What a nanobody needs to hold a charged, greasy helix face

Some binding sites are all grease and some are all charge. This one mixes the two, and that is the problem it poses. The target is nucleoside 2-deoxyribosyltransferase, an enzyme that moves deoxyribose between nucleobases. The binder is a nanobody, which meets the target mainly through three loops: CDR1, CDR2 and CDR3.

On the target, one helix offers small or oily residues (L20, A23, A26, L27, A30) interleaved with charged ones (R19, E22, R25). Beside it lies a loop with E168, T171 and D172, running into a second helix that carries L173 and E177. A binder has to cover the oily patches without leaving the charges unanswered.

Everything here, structures and outcomes alike, comes from a prediction model; nothing has been measured in an assay. Residues are numbered straight along each chain as shown, not by an antibody scheme.

Target sequence: MTARIYLAGPEVFLPDARRLGEAKRALCGAHGMVGVFPLDGEIDLGGLSPRAQGRAIYQADVAMMRRCDLIIANLTPFRGPSADVGTTFELGFMTALGKPALAYSNCARNFTDRLSAADPRGAHRRADGQLADGNGLAIEEFDMFDNLMLHGALGEGDLFLHQAAAGEDYTDLTAFETCVKAARRLFP

Starting nanobody: QVQLVESGGGLVQAGGSLRLSCAASGNLGTLNLVGWYRQTPGSQRELVATIWYVIGNFAGNTNYVDSVKGRFTISGDNAKNTVYLQMSSLKPEDTAVYYCNLVRYGKSISDSYEYWGQGTQVTVSS

Structure prediction before any mutation:
Amino acid sequence: MTARIYLAGPEVFLPDARRLGEAKRALCGAHGMVGVFPLDGEIDLGGLSPRAQGRAIYQADVAMMRRCDLIIANLTPFRGPSADVGTTFELGFMTALGKPALAYSNCARNFTDRLSAADPRGAHRRADGQLADGNGLAIEEFDMFDNLMLHGALGEGDLFLHQAAAGEDYTDLTAFETCVKAARRLFP
Amino acid sequence: QVQLVESGGGLVQAGGSLRLSCAASGNLGTLNLVGWYRQTPGSQRELVATIWYVIGNFAGNTNYVDSVKGRFTISGDNAKNTVYLQMSSLKPEDTAVYYCNLVRYGKSISDSYEYWGQGTQVTVSS
């Protein structure tokens, strides 16, 4: 039985989303597994309101996740200092189903550092000792890649960090292929 | 440097079959998108079919333009680093020069280089 991998990440929002999804599926195939990229599904959206279209896409993605044996999540920060919110939901969904989860990021910088750098005024200690940004918002200090719910959802050795070259944050496949090799070892 | 050599073109009657071959040599990437394009005089090259090649293994991911679906099949032979286009139920409108194309990718999908073969003529008589 060939393992099916749900391929989560912000890639679906990129101009080259289809080509990137094709490349990821090809890497999975070369390692004896089947990649399932969210744009692979065909959904009849004809006659639906925009909200109904979004709900239909949601249901199709849920059905895909239920048919997959594991998730590989691209947690590279997207539209801010943290991972794509849709991807984080998919990671939580798959782990709640009891399915293995692997993840990677093409940004190796940890969460504290990313939050501190997001405001040009930097970070400072509040009177209660809490690290905070220039707006006074608390900055997590758990020595984790991202919000504790995301990092904590992953087992030891299931998160792969890579620093991509400038402009390749979402197109570099080095850490993704590492995840595929790790997935192969889980599903021999 | 990658070199692509097409073969298998020729003259065939409508309804017939033909198999094109594209032998790839040189320094292939870890990831390659290999395909067939065709061109008639005065037109731009049209994509016909693609297949992904990861070094040492064809991944089985294929795509076709709608006009050839069900009639043409793209496939590969890992041992020969060769991609085939099996053309069946040929029509006069399939007459064109067919080009093999390979896009070699680096570690990032945004880092690519494109190669073309010399082309092979396919002529479908009515």
């Amino acid at each position: 039985m060939t393992a099916r991998i749900y391929l989560a990440g912000p890639e679906v929002f990129l101009p080259d989303a289809r080509r990137l999804g094709e490349a990821k599926r090809a890497l999975c195939g070369a390692h004896g597994m089947v990649g399932v990229f969210p744009l692979d599904g065909e959904i009849d959206l004809g006659g639906l309101s925009p909200r109904a279209q979004g709900r239909a896409i949601y249901q199709a993605d849920v059905a895909m996740m239920r048919r997959c044996d594991l998730i590989i999540a691209n947690l590279t920060p997207f539209r801010g200092p943290s991972a794509d919110v849709g991807t984080t939901f998919e990671l939580g969904f798959m782990t709640a189903l009891g399915k293995p989860a692997l993840a990677y990021s093409n940004c190796a910088r940890n969460f504290t550092d990313r939050l501190s750098a997001a405001d040009p005024r930097g970070a400072h200690r509040r009177a209660d000792g809490q690290l905070a940004d220039g707006n006074g918002l608390a900055i997590e200090e758990f020595d984790m890649f991202d919000n504790l719910m995301l990092h904590g959802a992953l087992g030891e050795g299931d998160l792969f960090l890579h620093q991509a070259a400038a402009g390749e944050d979402y197109t570099d496949l080095t850490a993704f292929e590492t995840c595929v090799k790790a997935a192969r070892r889980l599903f021999p | 440097q990658v070199q692509l050599v097409e073969s298998g073109g020729g003259l065939v009657q409508a309804g017939g079959s033909l198999r094109l071959s594209c032998a790839a040599s040189g320094n292939l990437g870890t990831l390659n998108l290999v395909g067939w394009y065709r061109q008639t005089p005065g037109s731009q090259r049209e994509l016909v079919a693609t297949i992904w090649y990861v070094i040492g293994n064809f991944a089985g991911n294929t795509n076709y333009v709608d006009s050839v679906k069900g009639r043409f099949t793209i496939s590969g032979d890992n041992a020969k680093n060769t991609v085939y286009l099996q053309m069946s139920s040929l029509k006069p409108e399939d007459t064109a020069v067919y080009y093999c194309n390979l896009v070699r990718y680096g570690k990032s999908i945004s880092d690519s280089y494109e190669y073309w073969g010399q082309g092979t003529q396919v002529t479908v008589s009515s």

In the starting model, the binder's W52 in CDR2 lies across the target's R19, E22, A23 and A26 and hydrogen-bonds to E22. In CDR1, L31 rests on L27 and L33 on R19. In CDR3, Y105 bonds to R19, while S108, I109 and S110 gather around T171. This design is the first baseline, and each step edits the baseline of the moment.

Step 1 swaps L33Y, Y105L and S108N. If this trio is tested, it should come out far behind the baseline. The model finds no binding pose it trusts, so the contacts of L33 with R19, Y105 with R19, and S108 with E168 and T171 all lose their support. One likely contributor is Y105L, since a leucine side chain cannot hydrogen-bond to R19. The three swaps came together, though, so the blame can't be divided. The baseline stays.

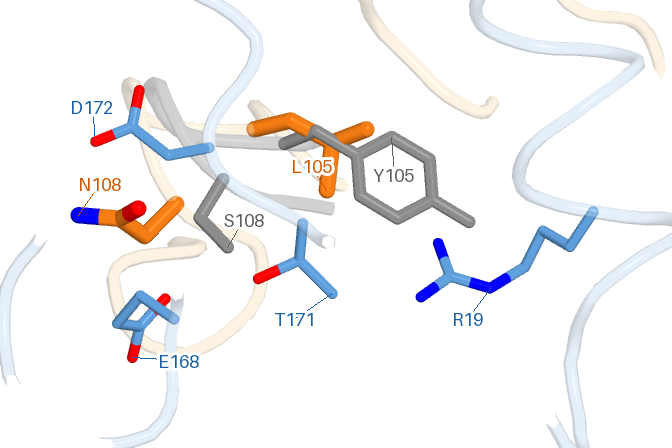
Close-up of S108N and Y105L, old side chains gray and new ones orange, with the target's R19, E168, T171 and D172 in blue. Dashes in these pictures mark polar contacts in a single prediction; the text counts only contacts that most of the models share.

Step 2 swaps V34M, in CDR1. In the V34M variant, the bond with the target is predicted to be about as strong as in the baseline. Neither valine nor methionine touches the target steadily here. The binder's I55 picks up a contact with the target's H31, but that brings no clear predicted benefit. Trading one oily side chain for another away from the contact surface probably changes little. V34 is kept.

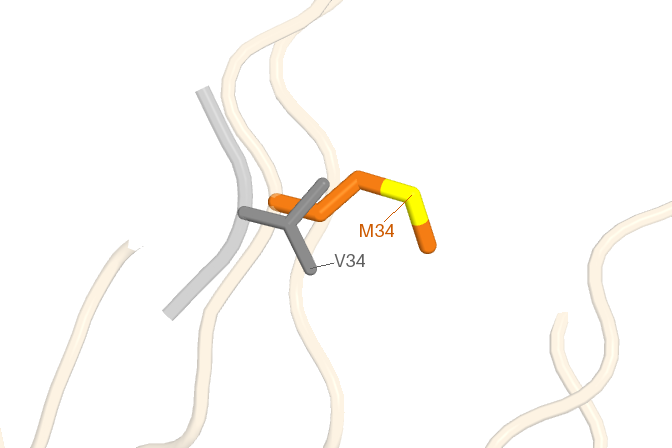
Close-up of V34M, with no target residue close enough to be drawn.

Step 3 swaps W52L, in CDR2. The way I see it, W52L is a large predicted loss for binding. Tryptophan covers R19, E22, A23 and A26 and bonds to E22; with leucine, no trustworthy pose remains. Leucine is oily too, but it is smaller, has no aromatic ring and cannot hydrogen-bond through its side chain, which probably leaves this mixed patch poorly covered. W52 stays in the baseline.

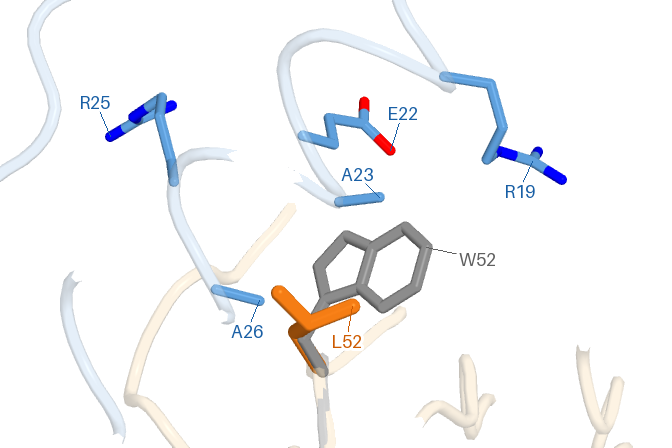
Close-up of W52L, laid onto the earlier design's pose, with the target's R19, E22, A23, R25 and A26.

Step 4 swaps L31D, L33A and W52Y. Applied to the baseline, the set strongly disfavors binding, by the model's estimate. L31 had rested on the target's L27, L33 on R19, and W52 across the helix; none of these contacts is reliably modelled now. An acid at 31 likely suits oily L27 badly. Whether tyrosine alone could stand in for W52 can't be read from this mixture. The baseline is unchanged.

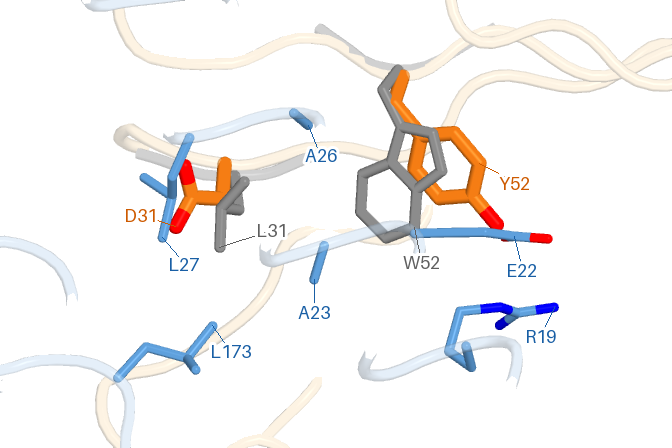
Close-up of W52Y and L31D, laid onto the earlier design's pose, with the target's R19, E22, A23, A26, L27 and L173.

Step 5 swaps L33V, N57P and Y105N. Under this trio, predicted affinity for the target goes down sharply. L33 and Y105 both work on the target's R19, while N57 in CDR2 only brushes G29 and A30. No dependable pose survives. Asparagine can still hydrogen-bond, but it is shorter than tyrosine and may not reach R19 as well. The separate effects remain unknown, and the baseline carries on.

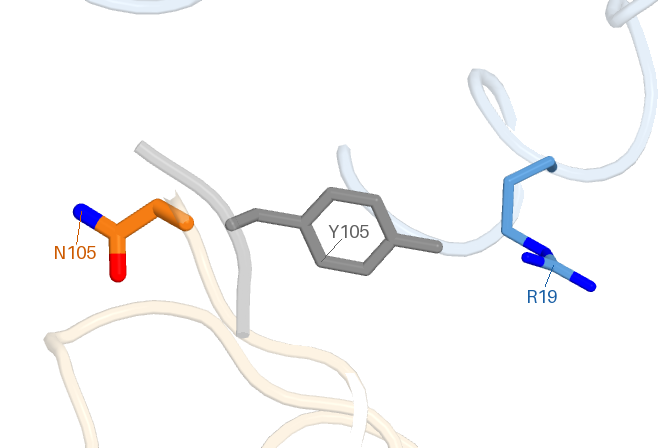
Close-up of Y105N, laid onto the earlier design's pose, with the target's R19.

Step 6 swaps L33E, N57S and S108A. The variant binds the target much worse, probably, as the model sees it. S108 had bonded to T171, to both its side chain and its backbone, and rested on E168. Alanine's side chain can make no hydrogen bond, a plausible part of the loss. L33E places an acid where leucine met R19, yet that opposite charge does not rescue the group. The baseline keeps all three original residues.

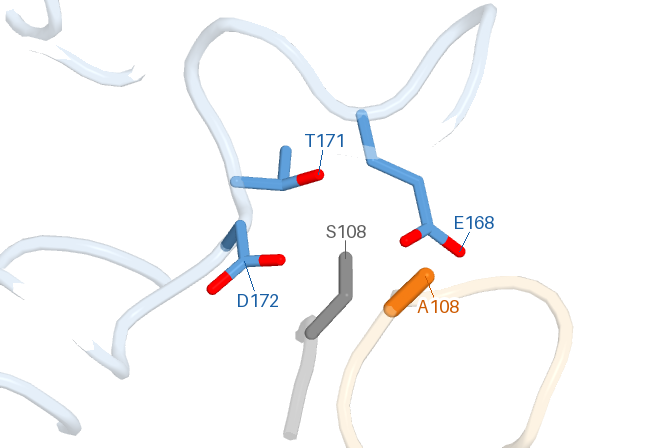
Close-up of S108A, laid onto the earlier design's pose, with the target's E168, T171 and D172.

Step 7 swaps A59F, S108R and S110D. If this combination is tested, it should come out behind the baseline, a plain predicted loss. A59 had sat against the target's A26, and S108 and S110 had both bonded to T171. The new pose is not one to trust. Arginine might be expected to like nearby E168 and D172, but it is far bulkier than serine, and crowding may outweigh charge. No single swap can be blamed. The baseline holds.

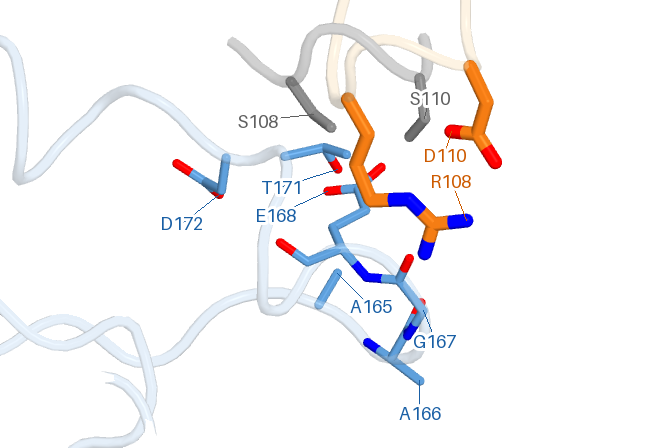
Close-up of S108R and S110D, laid onto the earlier design's pose, with the target's A165, A166, G167, E168, T171 and D172.

Step 8 swaps L31P, L33E and K107F. In this variant, the bond with the target is predicted to be much weaker than in the baseline. L31 and L33 lose their modelled places on L27 and R19. K107 had met L173 through a bond between the two backbones, which a new side chain need not remove, so the contacts don't show what K107F itself does. Proline may stiffen CDR1 unhelpfully, but that is only a guess within a group. The baseline stays put.

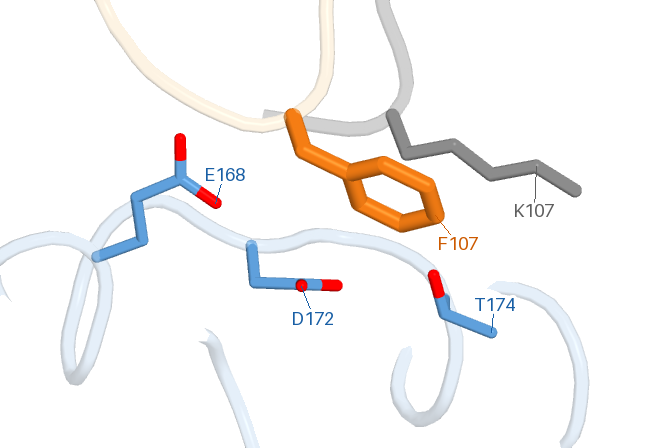
Close-up of K107F, laid onto the earlier design's pose, with the target's E168, D172 and T174.

Step 9 swaps L31M, W52D and A59L. The way I see it, the trio is a large loss for binding, as predicted. The pose is unreliable, and with it go W52's broad cover of the helix, L31's contact with L27 and A59's with A26. Aspartate is small and acidic, so it likely covers little of the helix and sits uneasily near the target's E22. L31M is milder, but its own effect is hidden here. W52 and its neighbors remain as they were.

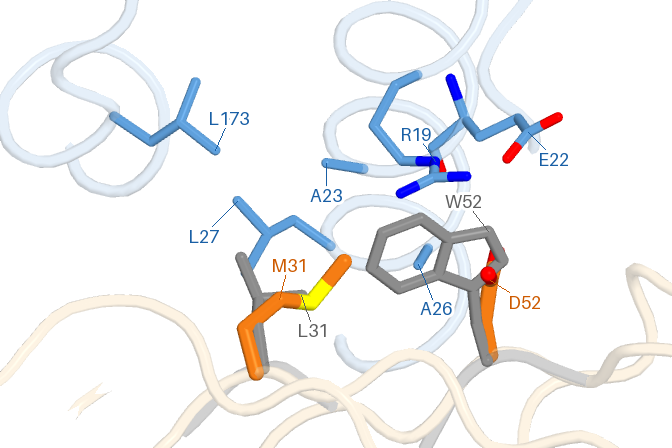
Close-up of W52D and L31M, laid onto the earlier design's pose, with the target's R19, E22, A23, A26, L27 and L173.

Step 10 swaps L31I, L33V and Y105S. Applied to the baseline, these swaps strongly disfavor binding in the model. Two of them keep an oily side chain where L31 met L27 and L33 met R19. The third trades Y105, which bonded to R19, for a much smaller residue; serine can hydrogen-bond but probably falls short. Since no swap was tried alone, that remains a suspicion. The baseline does not move.

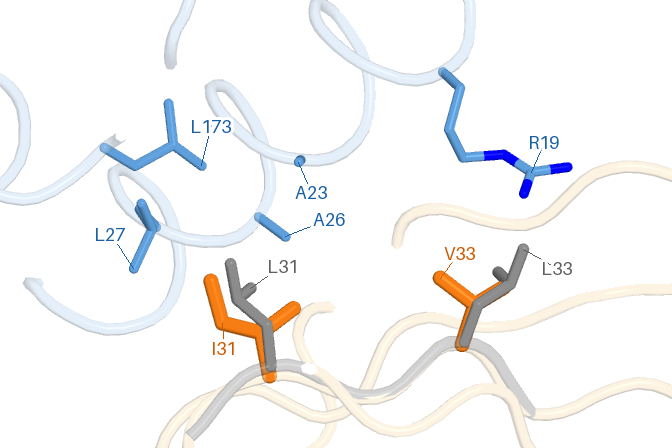
Close-up of L31I and L33V, laid onto the earlier design's pose, with the target's R19, A23, A26, L27 and L173.

Step 11 swaps W52E. Under W52E, predicted affinity for the target drops steeply. The tryptophan's contacts with R19, E22, A23 and A26 give way to a pose the model doesn't trust. Glutamate could in principle attract R19, but it also brings a negative charge near E22 and gives up the broad aromatic surface, which is the likelier cost. The baseline retains W52.

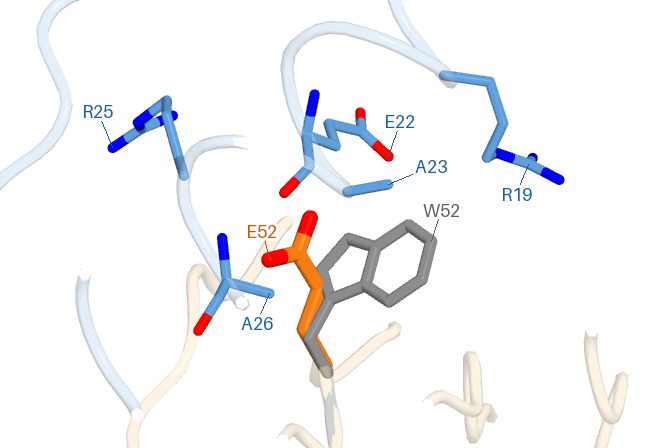
Close-up of W52E, laid onto the earlier design's pose, with the target's R19, E22, A23, R25 and A26.

Step 12 swaps T30R, R104K and I109L. The variant binds the target better, probably, by a plain margin in the predictions. T30 had no steady contact; R30 forms a salt bridge with E177, though it also sits near the like-charged K181. I109 had rested on R19, L20 and T171; L109 rests on R19, L20, A23 and L173 and keeps the backbone bond to T171. S110 now bonds to E168. Residue 104 touches nothing steadily before or after. Opposite charges and added oily contact may both help, but the swaps share the credit. All three enter the baseline.

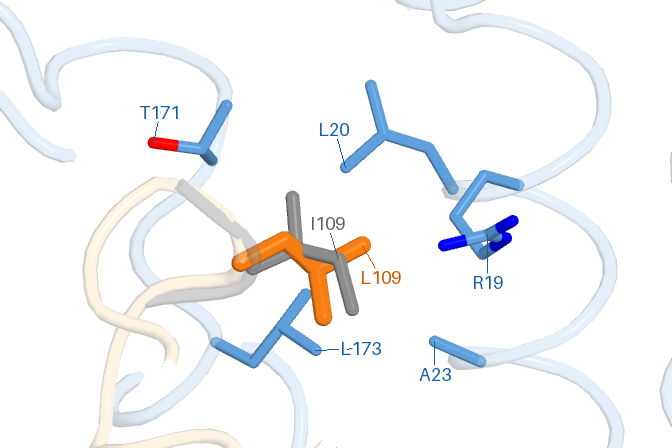
Close-up of I109L, with the target's R19, L20, A23, T171 and L173.

Step 13 swaps L31K, L33V and S110N. If this set is tested, it should come out far behind the baseline. In the current model L31 only grazes A23 and L173, L33 lies on R19, and S110 bonds to E168. None of this is held with confidence afterward. A charged lysine probably gains little beside oily A23 and L173, but the mixture hides each swap's share. The baseline is kept.

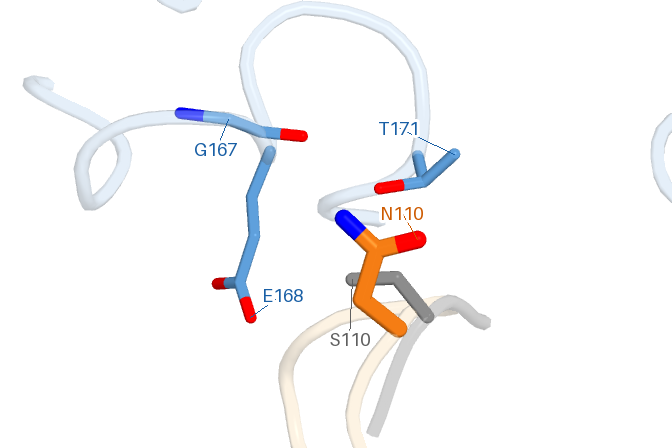
Close-up of S110N, laid onto the earlier design's pose, with the target's G167, E168 and T171.

Step 14 swaps R30H, L31N and L33N. In this variant, the bond with the target is predicted to be much weaker than in the baseline. R30 had paired with the target's E177, and the two leucines had touched A23, L173 and R19. The new pose is not credible. Histidine carries a positive charge less reliably than arginine, so it is likely a weaker partner for E177, while the asparagines replace oil with polarity. R30, L31 and L33 all stay.

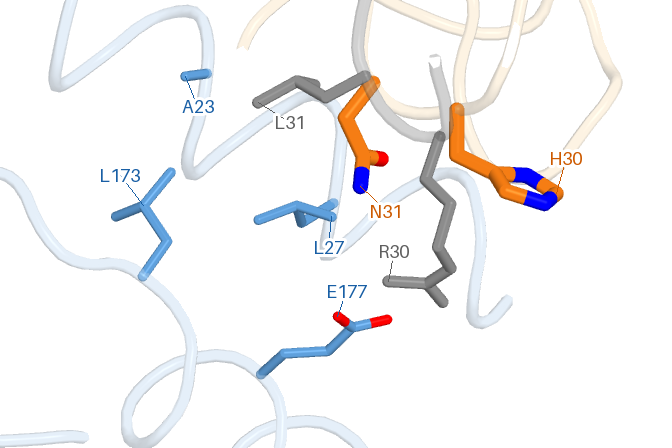
Close-up of L31N and R30H, laid onto the earlier design's pose, with the target's A23, L27, L173 and E177.

Step 15 swaps S108N alone. The way I see it, S108N is a large predicted loss for binding. Serine bonds to T171's side chain and backbone and lies against E168 and D172; with asparagine the model loses its confident pose. Both residues are polar and can hydrogen-bond, so the extra size is the likelier trouble. The baseline keeps S108.

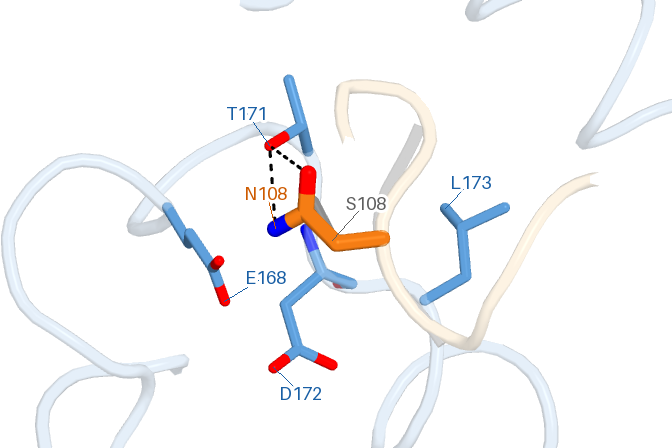
Close-up of S108N, with the target's E168, T171, D172 and L173.

Step 16 swaps I55Y, in CDR2. Applied to the baseline, I55Y favors binding, a plain gain in the predictions. Isoleucine merely skimmed A30, H31 and E177. Tyrosine rests on L27, A30 and H31 and hydrogen-bonds to E177, while L31 settles back onto L27. V54 gives up its contact with L27 and A59 its contact with A26, and R30 no longer crowds K181. A side chain both aromatic and polar plausibly suits this mixed corner. Y55 joins the baseline.

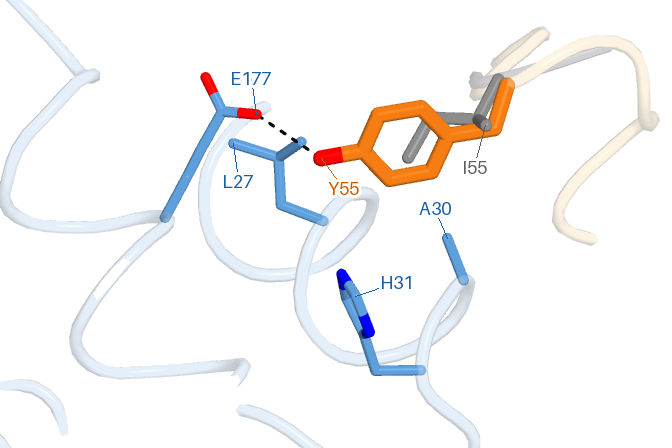
Close-up of I55Y, with the target's L27, A30, H31 and E177.

Step 17 swaps L28F, in CDR1. Under L28F, predicted affinity for the target goes up, again by a plain margin. Neither leucine nor phenylalanine makes a steady contact with the target, so the contacts don't explain the result. Any benefit is presumably indirect. F28 is carried forward.

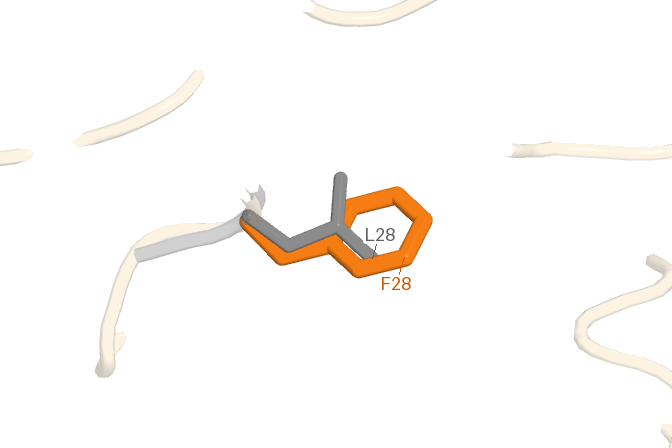
Close-up of L28F, with no target residue close enough to be drawn.

Step 18 swaps L109Y, in CDR3. The variant binds the target worse, probably, by a plain predicted margin. Tyrosine gains a hydrogen bond to D16, holds on to R19, L20 and A23, and keeps the backbone bond to T171, but loses L173. S110 also gains contact with T171. Leucine may simply suit the oily surroundings better, though the contact changes alone don't settle it. L109 stays.

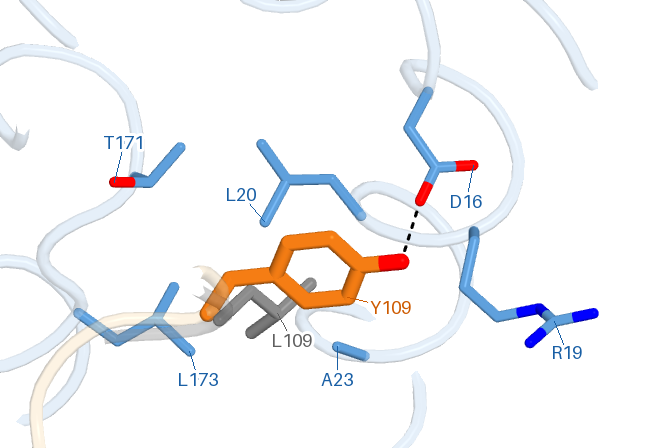
Close-up of L109Y, with the target's D16, R19, L20, A23, T171 and L173.

The overall best is therefore the baseline from step 17: the starting nanobody plus L28F, T30R, I55Y, R104K and I109L. It is predicted to bind far better than the start, with a confidently modelled interface.

Final nanobody: QVQLVESGGGLVQAGGSLRLSCAASGNFGRLNLVGWYRQTPGSQRELVATIWYVYGNFAGNTNYVDSVKGRFTISGDNAKNTVYLQMSSLKPEDTAVYYCNLVKYGKSLSDSYEYWGQGTQVTVSS

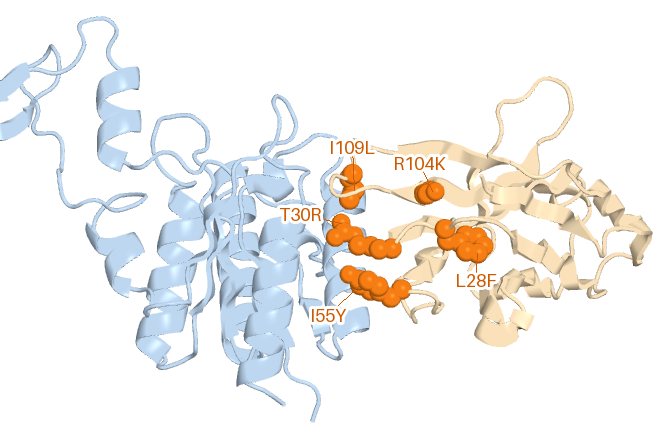
The whole final complex, target pale blue and binder pale orange, with the side chains that differ from the start as orange spheres.

What does this target want from a binder? The predictions favor a large aromatic at 52, lying across R19, E22, A23 and A26. Leucine and glutamate each fail there alone, and tyrosine and aspartate appear only in losing groups. In the final model W52 no longer bonds to E22, N63 does, so tryptophan's broad cover may matter more than that bond.

At 108 they favor a small hydroxyl side chain against E168, T171 and D172. Asparagine fails alone; alanine and arginine fail in company. At 109 an oily leucine looks better than tyrosine, while its advantage over isoleucine was never isolated. At 55, tyrosine's mix of ring and hydroxyl suits the corner near E177, and at 30 a positive charge facing E177 looks promising, though it arrived with other swaps.

L31, L33 and Y105 deserve caution. Every group that altered them lost, but none was changed alone, so keeping two leucines and a tyrosine there is prudent rather than proven. The same doubt covers S110 and K107. The clearest things to avoid are shrinking or charging position 52 and enlarging position 108. And as L28F shows, a residue that never touches the target can still shift the prediction.